Student: The target is the DNA/RNA-binding protein Alba, from Candidatus Bathyarchaeota archaeon.
Alba: MGSQLDTIKVGKKEVWAYVTACITSFNSGCKELTIRARGDAISKAVDVVNSLERSFLKKIDIKDIKISSDELEDGDKKIWKSAIEIRIAIS
Starting antibody, heavy chain (H:) then light chain (L:), each numbered straight through: VH: EVKLQESGPGLVAPSQSLSITCTVSGFSPTSYFDNWVRQPPGKGLEWLGMISSSDFTTYNSALKSRLSISKDNSKSQVFLKMNSLQTDDTARYYCARADLLKTPFAMDYWGQGTSVTVSS VL: DIELTQSPASLAVSLGQRATISCRASKSLLILGKNLLFWYQQKPGQPPKLLIYLASNRASGVPDRFWGSGSGTDFTLNIHPVEEEDAATYYCQHFFNMKYTFGAGTKLEIK

The predicted pose of the binder on its target:
Amino acid sequence: MGSQLDTIKVGKKEVWAYVTACITSFNSGCKELTIRARGDAISKAVDVVNSLERSFLKKIDIKDIKISSDELEDGDKKIWKSAIEIRIAIS
Amino acid sequence: EVKLQESGPGLVAPSQSLSITCTVSGFSPTSYFDNWVRQPPGKGLEWLGMISSSDFTTYNSALKSRLSISKDNSKSQVFLKMNSLQTDDTARYYCARADLLKTPFAMDYWGQGTSVTVSS
Amino acid sequence: DIELTQSPASLAVSLGQRATISCRASKSLLILGKNLLFWYQQKPGQPPKLLIYLASNRASGVPDRFWGSGSGTDFTLNIHPVEEEDAATYYCQHFFNMKYTFGAGTKLEIK
């Protein structure tokens, strides 16, 4: 996968930053992108996908949506966070 | 290839409104921003605002209260309206298109611009 | 809002030499691995022409004697070797938070 970026992890930045990253990744040759988020960022991940379609790009296909529970370490203990992966492509 | 052509009033009196039309012809990308940019004589470029292919708009914060950008897809036209003109609004006004997937956010297509003079 | 500072305001360069134009942003333009900075050339009496997008990518038809470099807050446009036709004003531009800003421009003259 030479110069392709195919996963965007949604965190504390504003929606527009992740939208921008999606568009630049498609320009770089990615056919599909995975939008991934945990916990409170899950709503923002959905906002990113919806904003892409509504305001920027035509014909976004949602190829897959997965939900999971990610195991993370917090010091010497384990915690669990809800996660989402949204796989998208331009039709 | 996309071509852009601006048309406007040329001369406008102070306190009046400006209306400029950008006519787009040729092959058109499906996802784009159409921008308005002005250049006062002998000075630099100033971005005014844009409208996306999906009718989303943003404006230069300093000018937002005086600007409106709209479009008519059936005529392939984009419109700039600016209210309350003053002499320092004298400039060449350009429309420019950014193809979001070809050159993300970069303005790759420009019209020749139209000169607007604000004078009593 | 983000300010762009171009330097120098003007420069004169001999044919065949290197021209280096600086653009500095008041905040980082690096968004998730991409620098949202662009370079334009404007010759007298003409509209601007895109040279470089995303800091370092040449637009179609732009010769490889033009190249952009830099990241974050500090960017340069380089021209080497400088040719007669390169006499123009060069603008940097950013896209940030759904809005654009141009730098003040740098005038290149051939001496």
């Amino acid at each position: 996968m030479g110069s392709q970026l195919d996963t965007i992890k949604v965190g504390k930045k504003e929606v527009w930053a992740y939208v921008t990253a999606c568009i630049t990744s498609f320009n770089s040759g990615c056919k599909e992108l995975t939008i991934r988020a945990r916990g409170d960022a899950i709503s923002k991940a959905v906002d990113v996908v919806n904003s892409l379609e509504r305001s920027f790009l035509k014909k976004i296909d949602i190829k897959d949506i997965k939900i999971s529970s990610d195991e993370l370490e917090d010091g010497d203990k384990k915690i669990w966070k809800s996660a989402i992966e949204i796989r998208i492509a331009i039709s | 290839e996309v071509k852009l052509q601006e048309s406007g009033p040329g001369l406008v009196a102070p306190s009046q409104s400006l209306s400029i039309t950008c006519t787009v012809s040729g092959f058109s990308p499906t996802s784009y921003f159409d921008n308005w940019v002005r250049q006062p004589p002998g000075k630099g470029l100033e971005w005014l605002g844009m409208i996306s292919s999906s009718d989303f708009t943003t404006y230069n914060s300093a000018l937002k209260s005086r600007l409106s950008i709209s479009k008519d897809n059936s005529k392939s036209q984009v419109f700039l309206k600016m209210n309350s003109l003053q002499t320092d609004d004298t400039a060449r006004y350009y429309c420019a298109r950014a193809d979001l997937l070809k050159t993300p956010f970069a303005m790759d297509y420009w019209g020749q611009g139209t000169s607007v003079t604000v004078s009593s | 809002d983000i300010e762009l500072t171009q330097s120098p305001a003007s420069l004169a360069v001999s044919l065949g030499q290197r021209a280096t134009i600086s653009c500095r942003a008041s905040k980082s333009l690096l968004i998730l691995g991409k620098n949202l900075l662009f370079w334009y050339q404007q010759k007298p009496g003409q509209p601007p022409k895109l040279l470089i997008y995303l800091a370092s990518n040449r637009a179609s038809g732009v010769p490889d004697r033009f190249w952009g470099s830099g990241s974050g807050t500090d960017f340069t446009l380089n021209i080497h070797p400088v040719e007669e036709e390169d006499a123009a004003t060069y603008y940097c531009q950013h896209f940030f938070n759904m809005k654009y800003t141009f730098g003040a421009g740098t005038k290149l003259e051939i001496k």
All structures and outcomes discussed here are computed by a structural model; they are likely, but nobody has verified them by experiment. First candidate: H:K102Y with L:I31L. What's the verdict?

Tutor: Unfavourable, with far weaker predicted binding. H:Lys102, in CDR-H3, holds Alba's Asn27 through a backbone hydrogen bond, and L:Ile31, in CDR-L1, rests against Trp16 and Ala17. With both edits, the model can't settle on how the antibody sits, so no new contacts can be read. Tyrosine's bulk may disturb the loop, but the pair can't be separated. The start stays the running best.

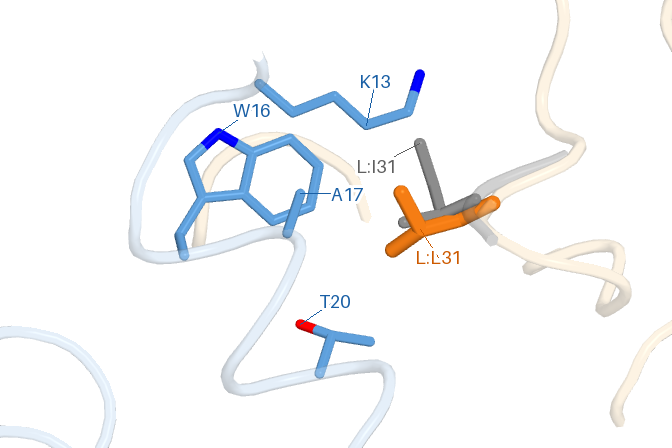
Close-up of L:I31L near Alba's Lys13, Trp16, Ala17 and Thr20, with the old side chain gray, the new one orange and the target blue. Here and below, any dashes link polar atoms that lie close in one sampled model; the description keeps to bonds found in a majority of the models.

Student: Next, H:L100Y, L:L36W and L:F96Y together. Briefly: what do they do to binding?

Tutor: They impair it badly, by prediction. In the running best, H:Leu100 (CDR-H3) covers Phe56 and Leu57, L:Leu36 (CDR-L1) meets Thr20, and L:Phe96 (CDR-L3) lies against Trp16. The model finds no reliable placement for the edited antibody. Two leucines became much larger aromatics, so crowding is a reasonable suspicion, though no single edit can be blamed. Nothing is carried forward.

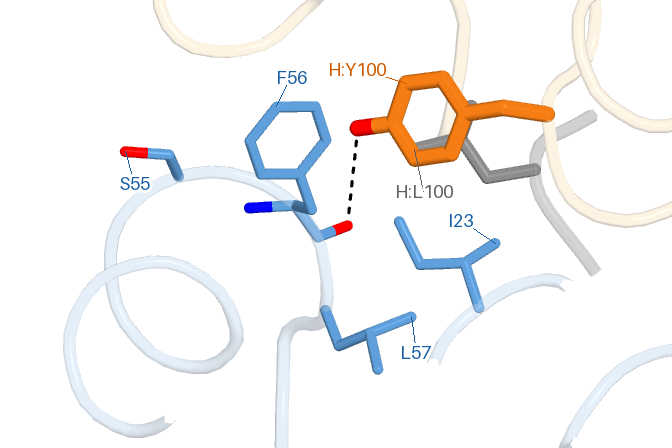
Close-up of H:L100Y near Alba's Ile23, Ser55, Phe56 and Leu57.

Student: Now L:F96Y with L:N97G, both in CDR-L3. Does this pair disrupt the antibody's association with Alba?

Tutor: No, association is predicted to be promoted. L:Tyr96 keeps its place against Trp16, as an aromatic ring can. L:Asn97 both hydrogen-bonded to Trp16 and lay against it; L:Gly97, with no side chain, only grazes it. The contacts therefore don't explain the gain, and the two edits can't be told apart. Both join the running best.

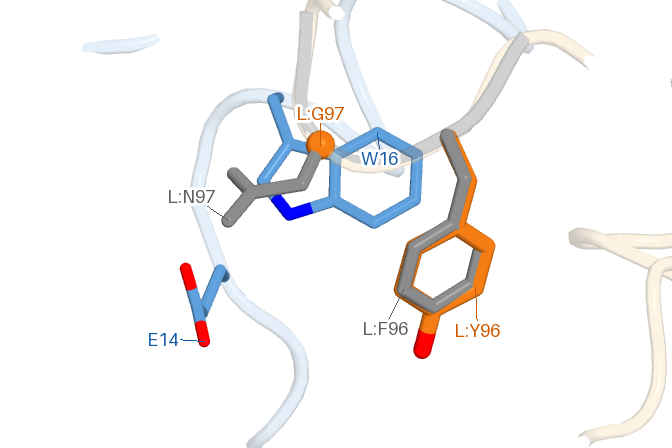
Close-up of L:F96Y and L:N97G near Alba's Glu14 and Trp16.

Student: On top of those, H:L100P, H:F105Y and L:L54I. Does this variant lose affinity for the target?

Tutor: Yes, a large loss of affinity is predicted. H:Leu100 touches Phe56, H:Phe105 (CDR-H3) nestles against Thr20 and Ile23, and L:Leu54 (CDR-L2) covers Thr24. Once again the edited complex has no dependable pose. Proline restricts the backbone, which may not suit CDR-H3, but the other two edits could equally be at fault. The running best is unchanged.

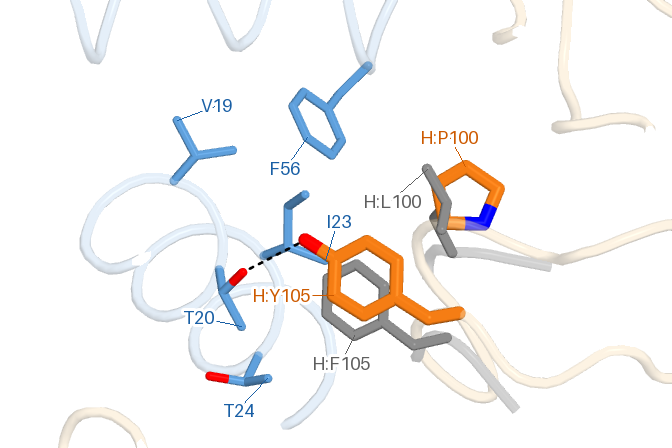
Close-up of H:L100P and H:F105Y near Alba's Val19, Thr20, Ile23, Thr24 and Phe56.

Student: Then H:F33M, H:S54R and L:L36F. Is binding impaired?

Tutor: No, it's predicted to be preserved, but not improved. H:Met33 (CDR-H1) still meets Phe56, as H:Phe33 did. H:Ser54 (CDR-H2) touched only Ser55; H:Arg54 spreads over residues 54 to 58 and its side chain hydrogen-bonds to the backbone of Glu53. L:Phe36 fills in against Thr20 and Thr24, which L:Leu36 only skimmed. Yet H:Ser31 loses its bond to the backbone of Lys58, and L:Lys34 and L:Leu54 leave Thr24. The gains and losses may simply cancel. These edits are not kept.

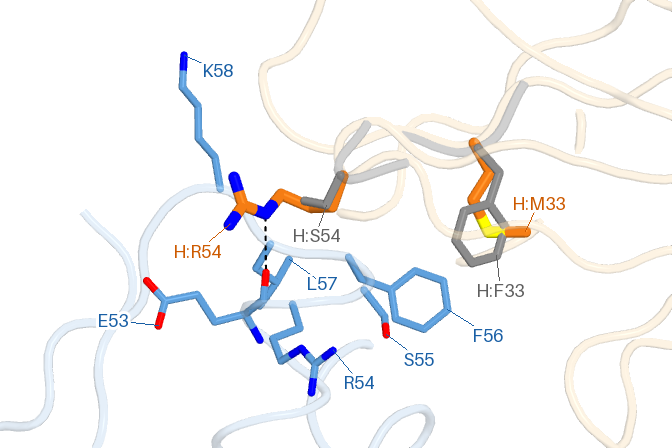
Close-up of H:F33M and H:S54R near Alba's Glu53, Arg54, Ser55, Phe56, Leu57 and Lys58.

Student: Assess whether H:S31N, H:S53V and H:S54N together are likely to gain or lose affinity.

Tutor: Likely to gain affinity, according to the model. H:Asn31 (CDR-H1) does what H:Ser31 did, touching Leu57 and hydrogen-bonding to the backbone of Lys58. H:Val53 (CDR-H2) remains at the fringe, as H:Ser53 was. The clearest change is H:Asn54: its side chain reaches the backbone of Glu53 and Leu57, and it rests against Arg54 and Ser55. A compact polar amide plausibly suits exposed backbone, though the three edits came together. All three are carried forward.

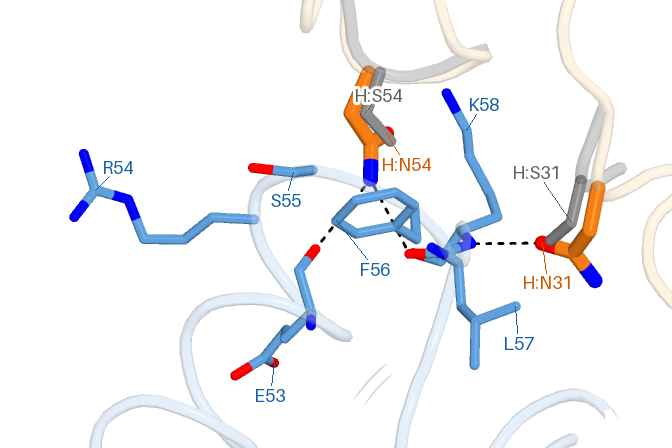
Close-up of H:S31N and H:S54N near Alba's Glu53, Arg54, Ser55, Phe56, Leu57 and Lys58.

Student: What's the verdict on H:L100A with L:G97E?

Tutor: Neutral. Predicted binding is about the same. H:Leu100 leans on Ile23, while the shorter H:Ala100 only brushes Ile23 and Phe56. L:Glu97 lies along Trp16, which L:Gly97 hardly met. Nearby, H:Met50 gains Phe56 and H:Leu101 gains Ile23, while H:Phe56 lets go of Alba's Phe56. New contacts may make up for the trimmed side chain. The running best stands.

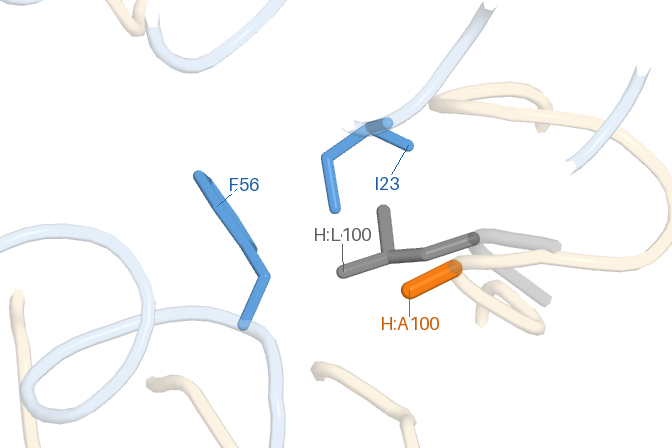
Close-up of H:L100A near Alba's Ile23 and Phe56.

Student: Briefly: H:L101I with L:F95D, and binding?

Tutor: No real effect is predicted. H:Ile101, in CDR-H3, keeps the backbone hydrogen bond to Asn27 and the contact with Ile90, and adds Phe26. In CDR-L3, L:Phe95 touched Thr20; L:Asp95 touches nothing on Alba. Isoleucine is as greasy as leucine and similar in size, which may be why position 101 tolerates it. Neither edit is adopted.

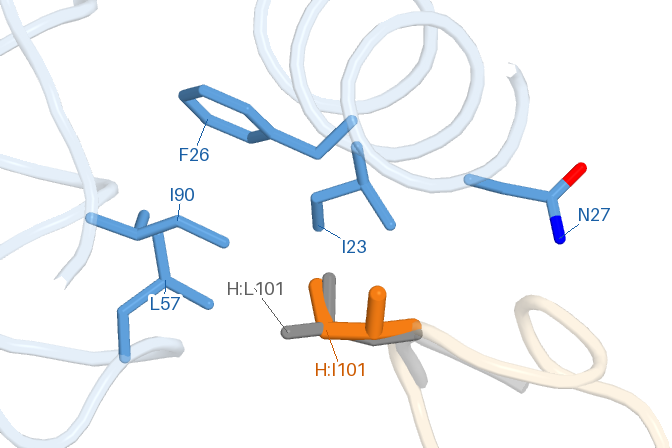
Close-up of H:L101I near Alba's Ile23, Phe26, Asn27, Leu57 and Ile90.

Student: Does H:F105H with L:L54K disrupt the association?

Tutor: Yes, association is predicted to be severely disrupted. H:His105 keeps Ile23 but loses Thr20. L:Lys54 gives up Thr24 for hydrogen bonds to Asn27 and Ser28, and those don't rescue the candidate. Both edits put a more polar group where a greasy one sat, which may cost more than the new bonds return. The running best holds.

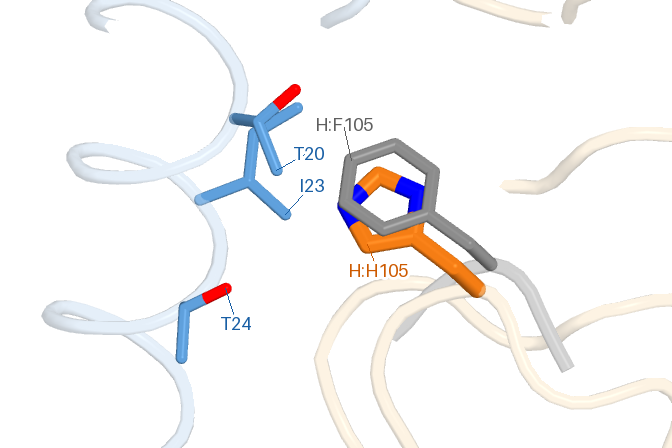
Close-up of H:F105H near Alba's Thr20, Ile23 and Thr24.

Student: H:A106G and L:Y100I next. Does this variant lose affinity?

Tutor: No, it's predicted to gain affinity. Neither position touches Alba, before or after. Around them, H:Phe105 trades Thr20 for Phe56, H:Pro104 trades Thr24 for Ile23, and L:Phe95 gains Trp16, while H:Phe56 loses Phe56. Glycine may give CDR-H3 more freedom to settle, but the contacts don't prove that or separate the edits. Both are carried forward.

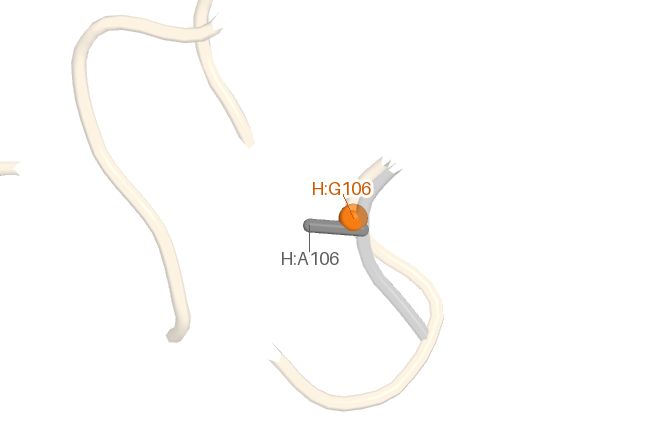
Close-up of H:A106G, with no Alba residue close enough to be drawn.

Student: Is binding impaired by L:L32W with L:L36F?

Tutor: Yes, strongly impaired, by prediction. In CDR-L1, L:Leu32 touches Lys13, Tyr18 and Ala21; L:Trp32 swaps Lys13 for Ile8. L:Phe36 keeps Thr20 and adds Thr24. Meanwhile H:Phe105 loses Phe56 and L:Leu54 loses Thr24. Tryptophan's size may push neighbours aside. L:L36F also featured in a candidate that held steady, so L:L32W is the likelier culprit, not a proven one. Neither is kept.

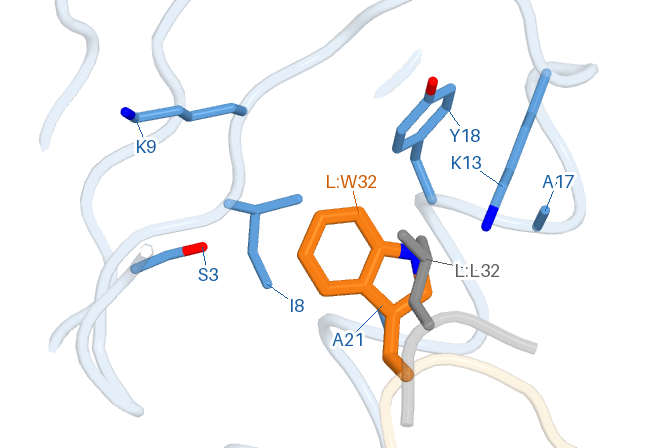
Close-up of L:L32W near Alba's Ser3, Ile8, Lys9, Lys13, Ala17, Tyr18 and Ala21.

Student: Assess whether L:I31L with L:Y96F is likely to gain or lose affinity.

Tutor: Likely neither; predicted affinity roughly holds. L:Leu31 keeps Ala17 but exchanges Trp16 for Lys13 and Thr20. L:Phe96, the starting residue restored, stays against Trp16. Each swap preserves the general character, greasy for greasy and aromatic for aromatic, which fits the flat result. The running best keeps L:Ile31 and L:Tyr96.

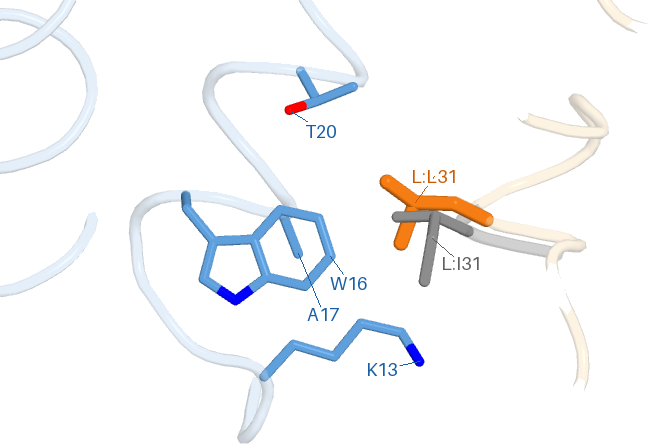
Close-up of L:I31L near Alba's Lys13, Trp16, Ala17 and Thr20.

Student: What's the verdict on H:L101F, L:L54I and L:Y96R?

Tutor: Unfavourable, with much weaker predicted binding. H:Phe101 actually touches more, adding Phe26 and Leu57 to Ile90 and keeping the backbone bond to Asn27. But L:Ile54 only skims Thr24, and L:Arg96 leaves Trp16 altogether, as does L:Phe95. Losing the aromatic ring beside Trp16 may matter most, though three edits are entangled. None is carried forward.

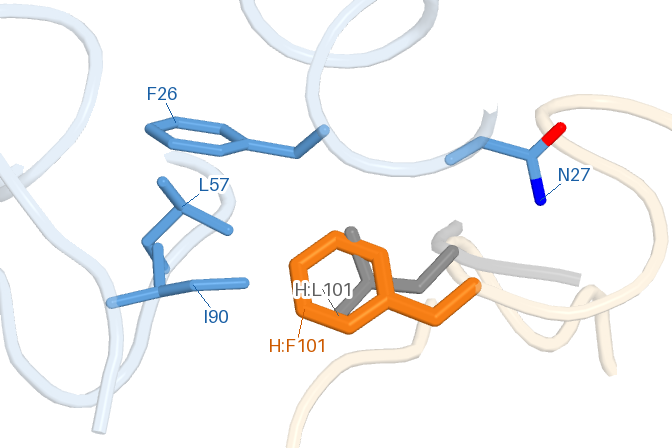
Close-up of H:L101F near Alba's Phe26, Asn27, Leu57 and Ile90.

Student: Briefly: H:T30L, L:I31L and L:L54A, and binding?

Tutor: The trio impairs it, by prediction. H:Leu30 (CDR-H1) keeps Lys58 and adds Lys59. L:Leu31 holds Ala17 and trades Trp16 for Thr20. L:Ala54 no longer meets Thr24, presumably because it is too short. H:Leu100 and H:Phe105 also come away from Phe56. Which edit costs most is unclear. The running best remains.

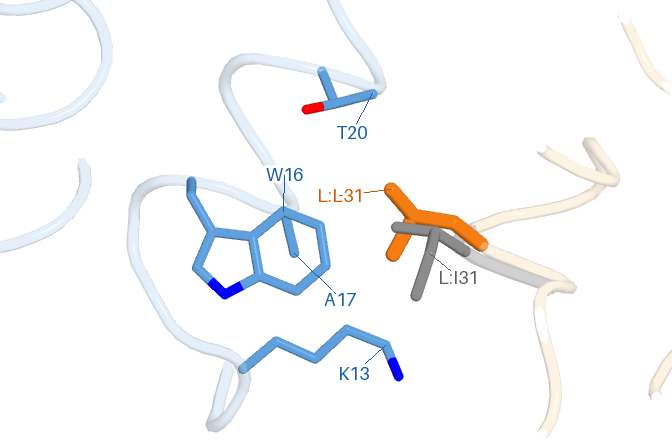
Close-up of L:I31L near Alba's Lys13, Trp16, Ala17 and Thr20.

Student: And H:F33A with L:L32E: does that disrupt association?

Tutor: No, association is predicted to be essentially unaffected. H:Ala33 loses Phe56, but H:Ser52 and H:Phe56 pick it up. L:Glu32 forms a salt bridge with Lys13 and keeps Tyr18 and Ala21. That pairing of opposite charges may offset losses elsewhere, including L:Phe95 from Trp16. The edits are not adopted.

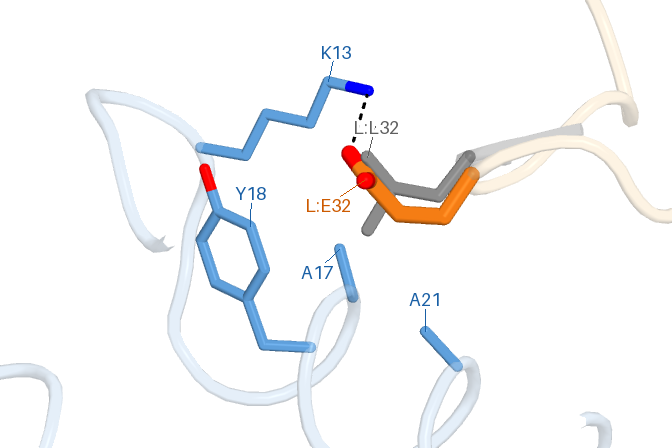
Close-up of L:L32E near Alba's Lys13, Ala17, Tyr18 and Ala21.

Student: So which design finishes best?

Tutor: The one that took in H:A106G and L:Y100I, on top of L:F96Y, L:N97G, H:S31N, H:S53V and H:S54N. It is predicted to bind far better than the start.
Final design: VH: EVKLQESGPGLVAPSQSLSITCTVSGFSPTNYFDNWVRQPPGKGLEWLGMISVNDFTTYNSALKSRLSISKDNSKSQVFLKMNSLQTDDTARYYCARADLLKTPFGMDYWGQGTSVTVSS VL: DIELTQSPASLAVSLGQRATISCRASKSLLILGKNLLFWYQQKPGQPPKLLIYLASNRASGVPDRFWGSGSGTDFTLNIHPVEEEDAATYYCQHFYGMKITFGAGTKLEIK

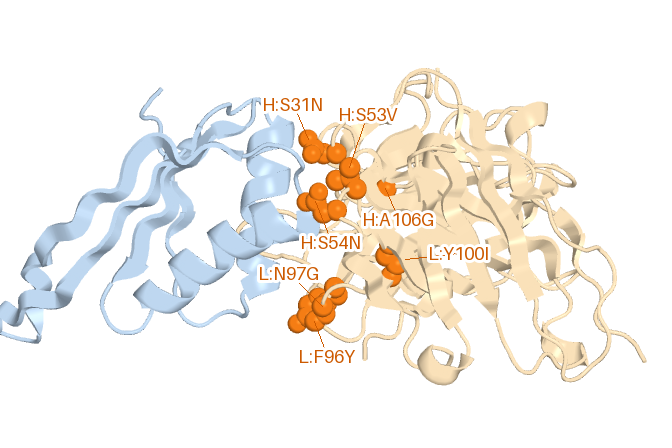
The whole final complex, with Alba pale blue, the antibody pale orange and the side chains that differ from the start shown as orange spheres.

Student: What does Alba want from a binder, then?

Tutor: The predictions favour a greasy centre with polar contacts at its edge. At H:105, keep phenylalanine against Ile23 and Phe56; the tyrosine and histidine candidates both fell far, though each also changed L:54. Keep leucine at L:54, by Thr24: every candidate that altered it lost, always in company. H:100 seems to tolerate alanine, and H:101 isoleucine; be wary of tyrosine or proline at the first and phenylalanine at the second.

Beside Trp16, L:96 wants an aromatic, tyrosine or phenylalanine, and probably not arginine. L:32 accepts leucine, or glutamate facing Lys13, while tryptophan looks risky. At H:54, asparagine suits the exposed backbone around residues 53 to 57; arginine made more contacts there without a predicted gain. H:33 looks forgiving, since methionine and alanine both held level.

Finally, don't judge by contacts alone: L:N97G shed some in an improved candidate, and H:L101F added some in a failing one. Most edits came in groups, so these remain leanings, not rules.